The target is the lactose-specific phosphotransferase enzyme IIA component from Eubacteriales, part of a bacterial sugar uptake system. The site lies along its N-terminal helix and takes in the chain's first residues and a neighboring helical stretch.

Target sequence: MDYNTLAFSIIAEAGDAKSAAIEAARAALERDFAQAEACMEQCERSLSGAHQEQTDMLRAELSGNKQEVGLLMVHAQDHLSGAGLMRDMSGLIIELCKQIAKLEGEK

The binder is a nanobody of 116 residues, starting from this sequence: QLQLVESGGGLVQAGGSMRLSCAASGSVADHMMGWHRQAPGKQRELVAAIWFGLISYDDSVKGRFTISRDNTKNTVYLQMNSLKVEDTAVYYCARLADEDTPRNYWGQGTQVTVSS

This is the structural model for those sequences.
């Protein structure tokens, strides 16, 4: 797989992770915590896919097979980092939604 | 909301050709656009991508498939030649996440079936 194809693949996986994290938060806002959990599992699968591709790239570099690092790959890494952050923030949002639902049930 | 609608799929004999179209309800210029496919029981995989003048293909389709776009029609194309039974899948058009849009947009998919 050439470097540009790898970069586009990482971007796609990171985008799917971001999409899933957003949908998880939306589900939690609607009190659908089962759907929120399913979306977060999908988010984790997409992040795992992107990280595996990143690991394969590192192994190639460490074995002396230098690869051109262009702006597209830098962009891909930025998307992956953002997806991780969004996963973490959506997790916090889900926990807040659970606390709000618990408080509303005590009224 | 951006909508992507794929068309052009169907049944084709091995060795044949087919052109898929992806009509977008908004601009495709300056965005990372891609074609992905999902075969039965498999995960969706990148087939081809285009961003400005940069084009990339999965190794399994290099030399057989060509991605292109018409920015005036907001349409992305996938020309598929020398089709193989292994190319049988649902093909999805995507606009990939970017700085303005932190999520992917997917079309509904179009079935491509390659018979021997």
């Amino acid at each position: 797989m050439d470097y540009n194809t790898l970069a586009f693949s990482i971007i796609a996986e990171a985008g799917d992770a971001k999409s899933a994290a957003i949908e998880a938060a939306r589900a939690a806002l609607e009190r659908d915590f089962a759907q929120a959990e399913a979306c977060m599992e999908q988010c984790e699968r997409s992040l795992s896919g992107a990280h595996q591709e990143q690991t394969d790239m590192l192994r190639a570099e460490l074995s002396g097979n230098k690869q051109e690092v262009g702006l597209l790959m830098v962009h891909a890494q930025d998307h992956l980092s953002g997806a991780g952050l969004m996963r973490d923030m959506s997790g916090l949002i889900i926990e807040l939604c659970k606390q709000i639902a618990k408080l509303e049930g005590e009224k | 909301q951006l909508q992507l609608v794929e068309s052009g799929g169907g049944l084709v004999q091995a060795g044949g050709s087919m052109r898929l179209s992806c009509a977008a309800s908004g601009s495709v210029a300056d965005h990372m656009m891609g074609w992905h496919r999902q075969a039965p029981g498999k995960q969706r995989e990148l087939v081809a991508a285009i961003w400005f003048g940069l084009i990339s293909y999965d190794d399994s389709v290099k030399g057989r498939f060509t991605i292109s776009r018409d920015n005036t029609k907001n349409t992305v194309y996938l020309q598929m030649n020398s089709l193989k039974v292994e190319d049988t899948a649902v093909y999805y058009c995507a606009r990939l996440a970017d700085e303005d849009t932190p999520r992917n947009y997917w079309g509904q998919g179009t079935q491509v079936t390659v018979s021997s």

Numbering is sequential along each chain and follows no antibody scheme. Every structure here is a computed model, and every outcome is a prediction drawn from such models. Mutations are always in the binder, and each candidate is built on, and compared with, the best design so far.

In this binder, A97T with R103S is predicted to leave binding about the same. Both sit in CDR3. Serine gives up arginine's salt bridge to target E23 but hydrogen bonds to target S19, while threonine adds a hydrogen bond to target K18. Gains and losses may cancel, and neither mutation is kept.

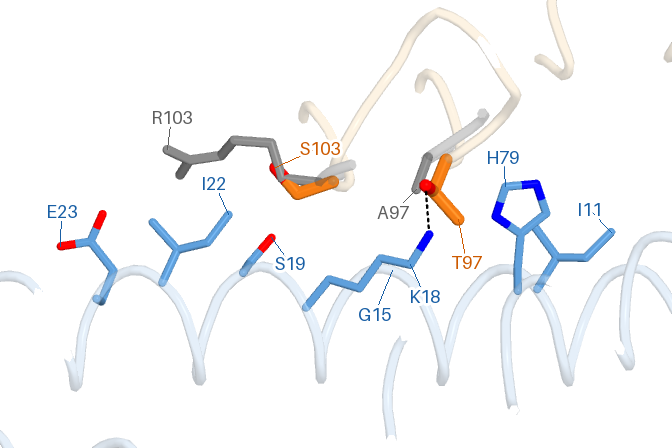
R103S and A97T near target K18, S19 and E23, with old side chains gray, new ones orange and target residues blue. Only one of the repeated predictions is pictured each time, with dashes for its possible hydrogen bonds; the text follows the consensus of the predictions, so the two can differ.

I'd call A97L with P102H neutral for predicted binding. The original CDR3 alanine and proline only graze the target, whereas leucine rests against target I11 and H79, and histidine also meets H79. Added contact need not bring an advantage, and the starting design stays.

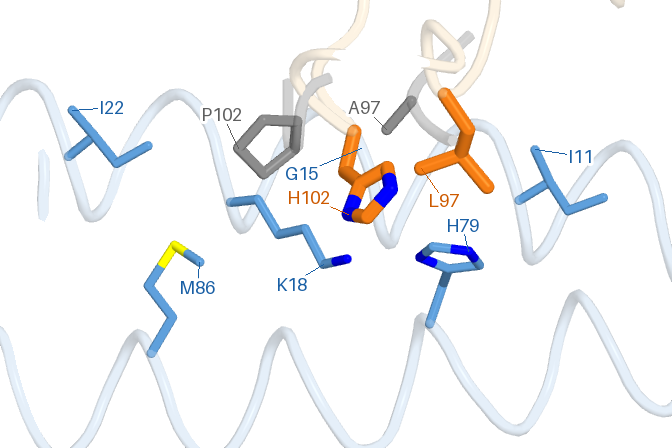
A97L and P102H near target I11 and H79.

If S56E and E99K are introduced, the predicted verdict for binding is severe impairment. Serine in CDR2 had hydrogen bonded to target T5, while the CDR3 glutamate lay near the like charge of target D78. Reversing that charge looks attractive, but the pair yields no reliable model of the complex to examine and is dropped.

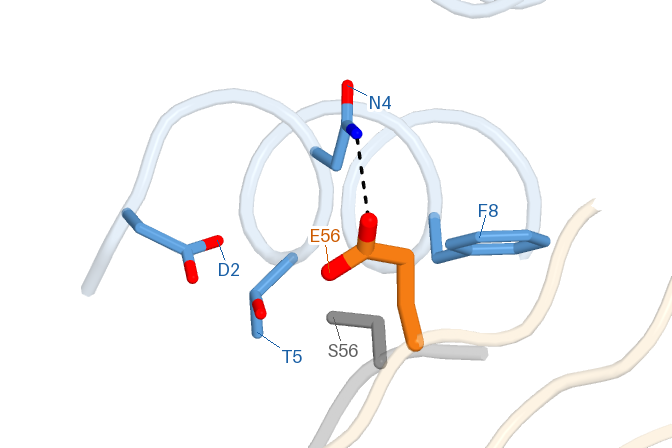
S56E beside target N4, T5 and F8.

In silico, R103N with N104Y should lower affinity sharply. This removes both the arginine that pairs with target E23 and a CDR3 asparagine that hydrogen bonds to target A12, D16 and S19. Disturbing that network is a plausible cause, though the binder cannot be placed with confidence. Both mutations are discarded.

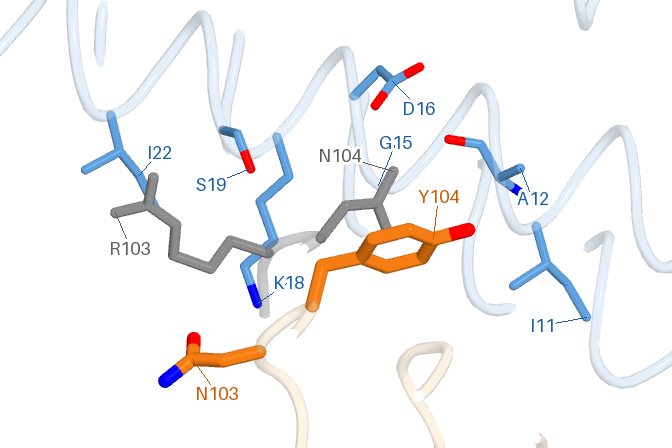
N104Y and R103N near target A12, D16 and S19.

Modeling suggests that, upon L96F, the binder roughly retains its affinity. The CDR3 phenylalanine keeps leucine's contacts with target I11 and A12 and also reaches target F8. This nonpolar patch appears to accept either side chain, and leucine stays.

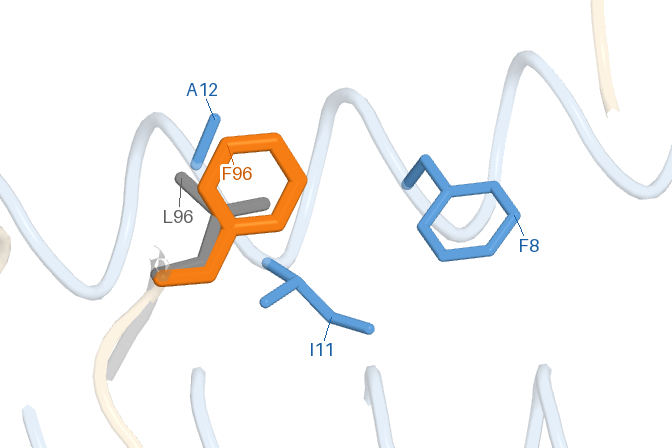
L96F against target F8, I11 and A12.

In this binder, M32I with S56G boosts predicted binding. Isoleucine in CDR1 still covers target F8 and I11, without methionine's reach to target H75. Glycine surrenders serine's hydrogen bonds to target T5. Lost contacts do not explain a gain, and neither mutation can be credited alone. Both are carried forward.

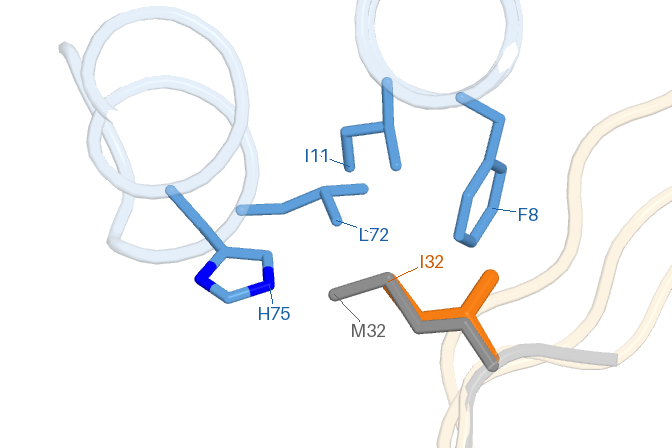
M32I near target F8, I11 and H75.

I'd call A97D with N104L a heavy loser for predicted binding. No dependable pose emerges. Leucine cannot make asparagine's side-chain hydrogen bonds, and aspartate puts a charge where alanine's backbone had bonded to target H79. Either could be costly, and neither is kept.

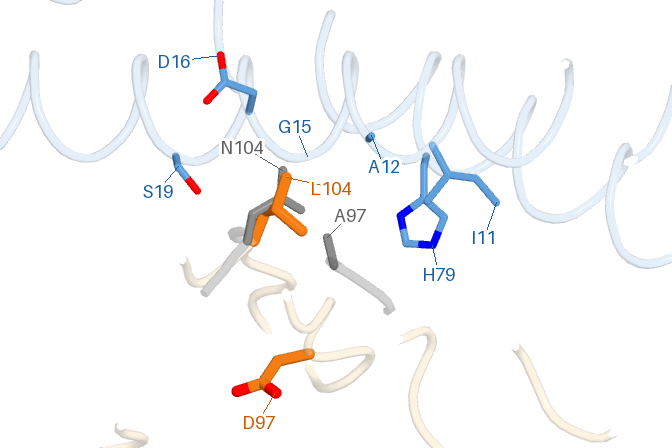
N104L and A97D near target A12, D16 and H79.

If G56Q and E99N are introduced, binding is expected to suffer greatly. Locally things look favorable: glutamine hydrogen bonds to target T5, and asparagine removes a like charge near target D78. However, the binder's framework residues D59 and K62 lose their links to target M1 and D2, perhaps because the longer side chain at 56 nudges that edge away. The pair is dropped.

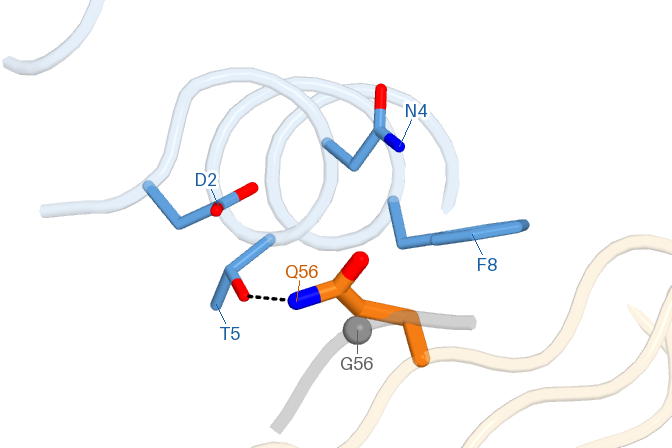
G56Q beside target D2, N4, T5 and F8.

In silico, P102K with N104V should lower affinity a great deal. Lysine gains packing and a backbone hydrogen bond with target K18, but valine merely sits against target G15. The vanished hydrogen bonds to target A12, D16 and S19 are the likelier cause, and the candidate is set aside.

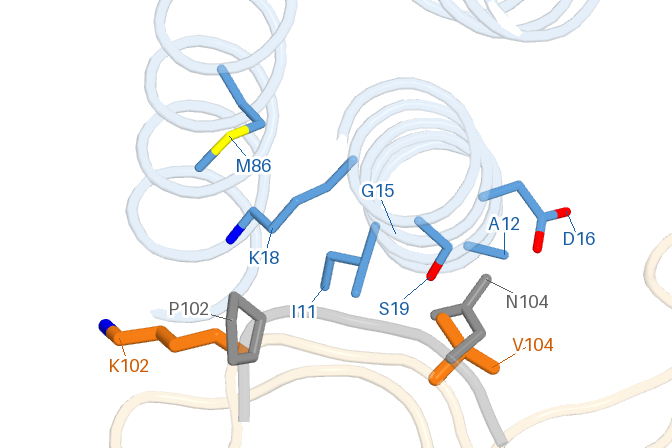
N104V and P102K near target G15, D16 and K18.

Modeling suggests that, upon Y57L with R103G, the binder gains affinity. CDR2 position 57 bonds to target T5 through its backbone either way. The arginine, which in this background touches target S19 without a salt bridge, gives way to a glycine that hardly makes contact. Elsewhere, binder W51 reaches target H75 and binder P102 reaches target I22, hinting at a better overall fit. Both mutations are kept.

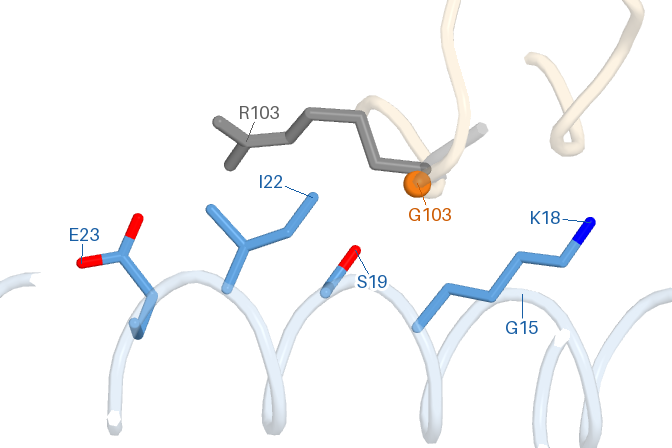
R103G near target S19, I22 and E23.

In this binder, P102G boosts predicted binding. Proline's packing against target I22 and M86 disappears, but binder T101 now meets target I22 and binder A97 settles against target H79. Glycine's flexible backbone may let its CDR3 neighbors fit better. It joins the best design so far.

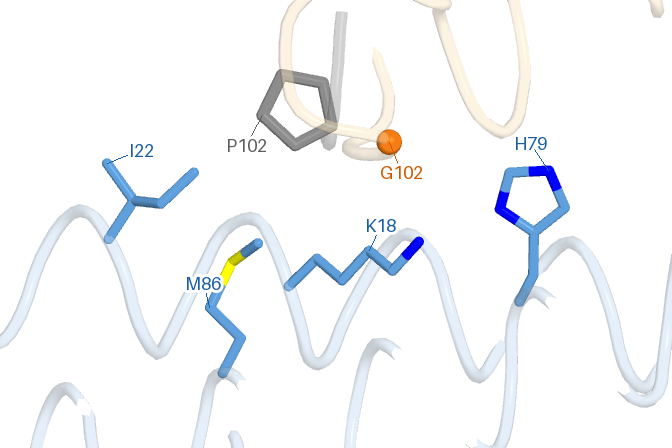
P102G near target I22, H79 and M86.

I'd call I50W with N104Y a major loser for modeled binding. CDR2 position 50 only brushes target F8 with either side chain. Tyrosine lies against target G15 but makes none of asparagine's hydrogen bonds, and the packing by binder A97 and T101 is lost. Suspicion falls mainly on position 104, and both mutations are dropped.

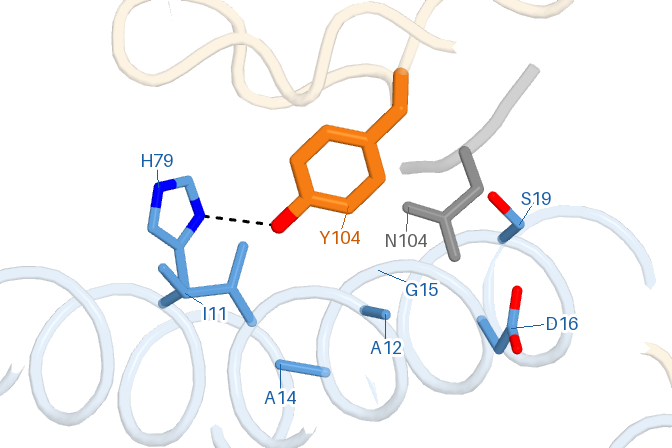
N104Y near target A12, G15, D16 and S19.

If L57Y is introduced, the predicted verdict is essentially no change. The backbone hydrogen bond to target T5 persists, so the side chain seems to matter little. This suggests that R103G drove the gain when it was paired with Y57L. Leucine stays.

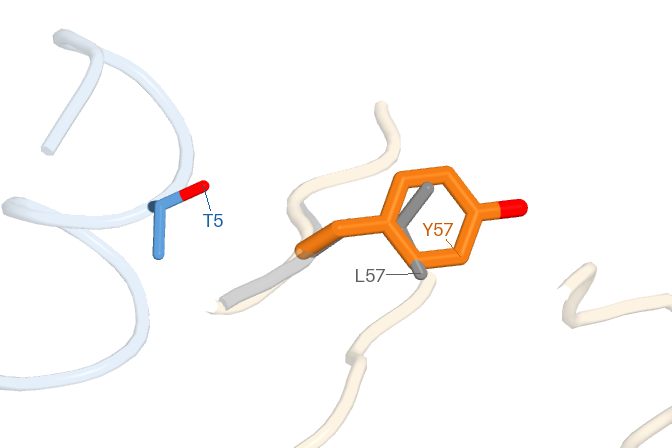
L57Y beside target T5.

In silico, L57A with G102Y should lower affinity. Alanine preserves the backbone bond to target T5. Tyrosine reaches target M86, but binder A97 and T101 lose their packing on target H79 and I22, apparently undoing the fit that glycine allowed. Neither mutation is kept.

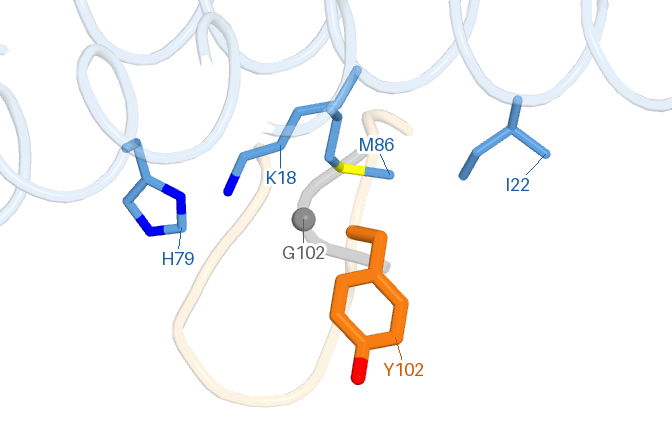
G102Y near target I22, H79 and M86.

Modeling suggests that, upon L54V with N104K, the binder loses a great deal of affinity. Lysine retains the hydrogen bonds to target A12 and S19 and forms a salt bridge with target D16, so its own contacts do not explain the result. The shorter CDR2 valine lets go of target L72, and binder T101 leaves target I22. Either loss may contribute, and the pair is rejected.

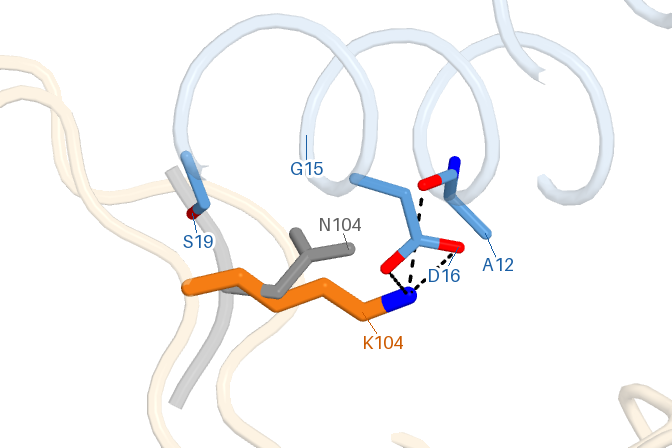
N104K near target A12, G15, D16 and S19.

In this binder, W51I with G103D greatly reduces predicted binding. The broad CDR2 tryptophan spans target F8, L72 and H75, of which isoleucine reaches only F8. Aspartate hydrogen bonds to target S19, while binder N104 loses its own bond there. Both changes could do harm, and neither is kept.

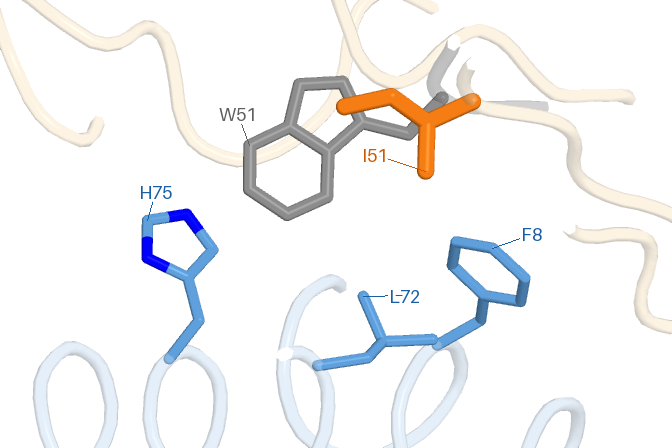
W51I against target F8, L72 and H75.

I'd call G56Y a severe loser for predicted binding. Glycine lightly touches target T5 and F8, and with tyrosine no trustworthy complex is found. Taken with the glutamate and glutamine candidates, this single mutation suggests there is little room here. Glycine stays.

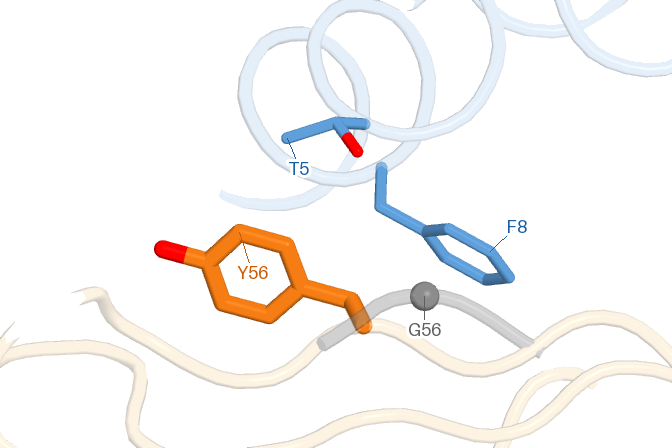
G56Y beside target T5 and F8.

If F52L and G103R are introduced, the predicted verdict is improvement. CDR2 position 52 has no consistent target contact before or after. Arginine lies along target S19 and I22 and forms a salt bridge with target E23, despite the like charge of target R26 nearby. That bridge was absent when R103G removed the arginine, so its value may depend on the surrounding loop, which now has glycine at 102. An indirect effect of F52L remains possible, and both are carried forward.

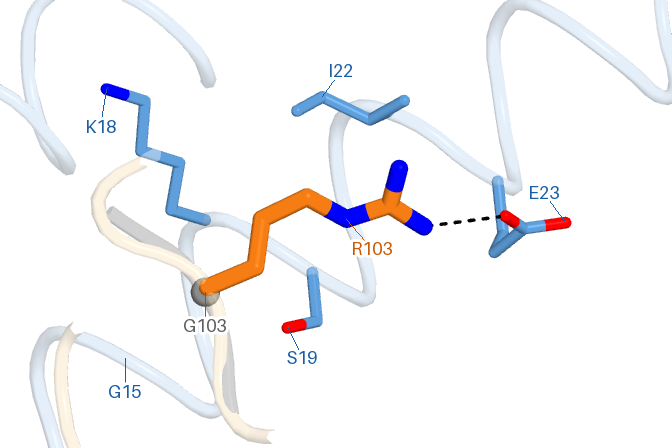
G103R near target S19, I22 and E23.

In silico, A49D with G102K should lower affinity sharply. Aspartate puts a charge in CDR2 against the nonpolar ring of target F8, probably at a cost in shed water, while lysine scarcely touches the target. The binder shifts, and its L54, T101 and R103 lose contacts with target F8, K18 and S19, respectively. The pair is dropped.

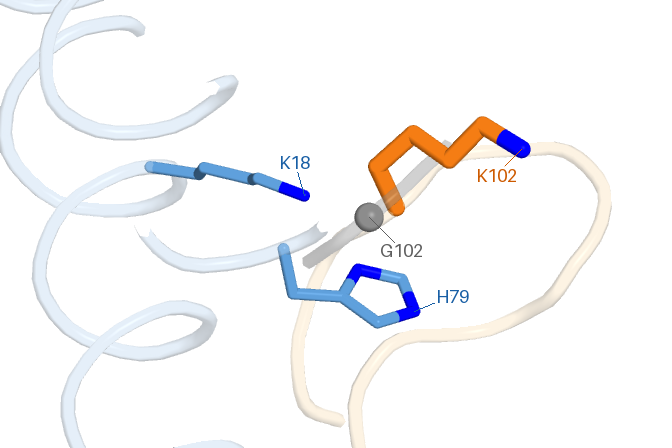
G102K near target K18 and H79.

The best design overall carries M32I, F52L, S56G, Y57L and P102G, with its original arginine back at 103. It is predicted to bind far better than the start, and its interface is modeled with confidence.

Final sequence: QLQLVESGGGLVQAGGSMRLSCAASGSVADHIMGWHRQAPGKQRELVAAIWLGLIGLDDSVKGRFTISRDNTKNTVYLQMNSLKVEDTAVYYCARLADEDTGRNYWGQGTQVTVSS

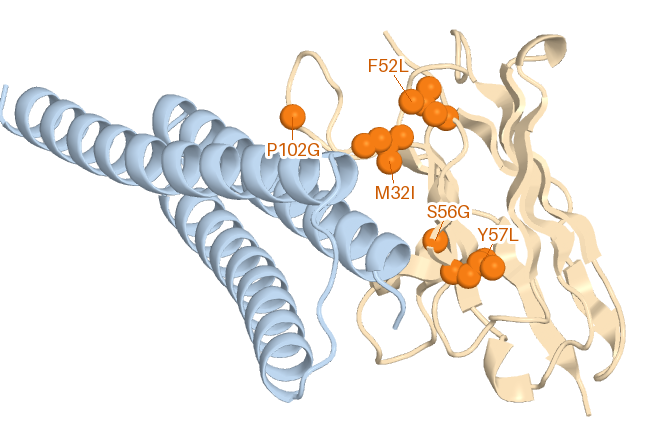
The whole final complex, with the target pale blue, the binder pale orange and side chains that differ from the start as orange spheres.

For this target, the predictions favor a nonpolar surface around its F8, I11 and L72, supplied by binder I32, L46, A49, W51 and L54. Next to it, binder position 96 accepts leucine or phenylalanine. At the edge, binder D59 and K62 hold target M1 and D2, and binder position 57 contributes through its backbone.

Farther along the helix, they favor asparagine at binder position 104, hydrogen bonding to target A12, D16 and S19. Every candidate that replaces it fares far worse, although each also carries a second mutation. Glycine is favored at binder positions 56 and 102, probably for room and flexibility, and arginine at 103 when the loop lets it reach target E23.

The models argue most directly against bulk at binder position 56. On the evidence of paired mutations, they also discourage replacing N104, shrinking W51 or L54, placing a large residue at G102, or setting a charge against target F8.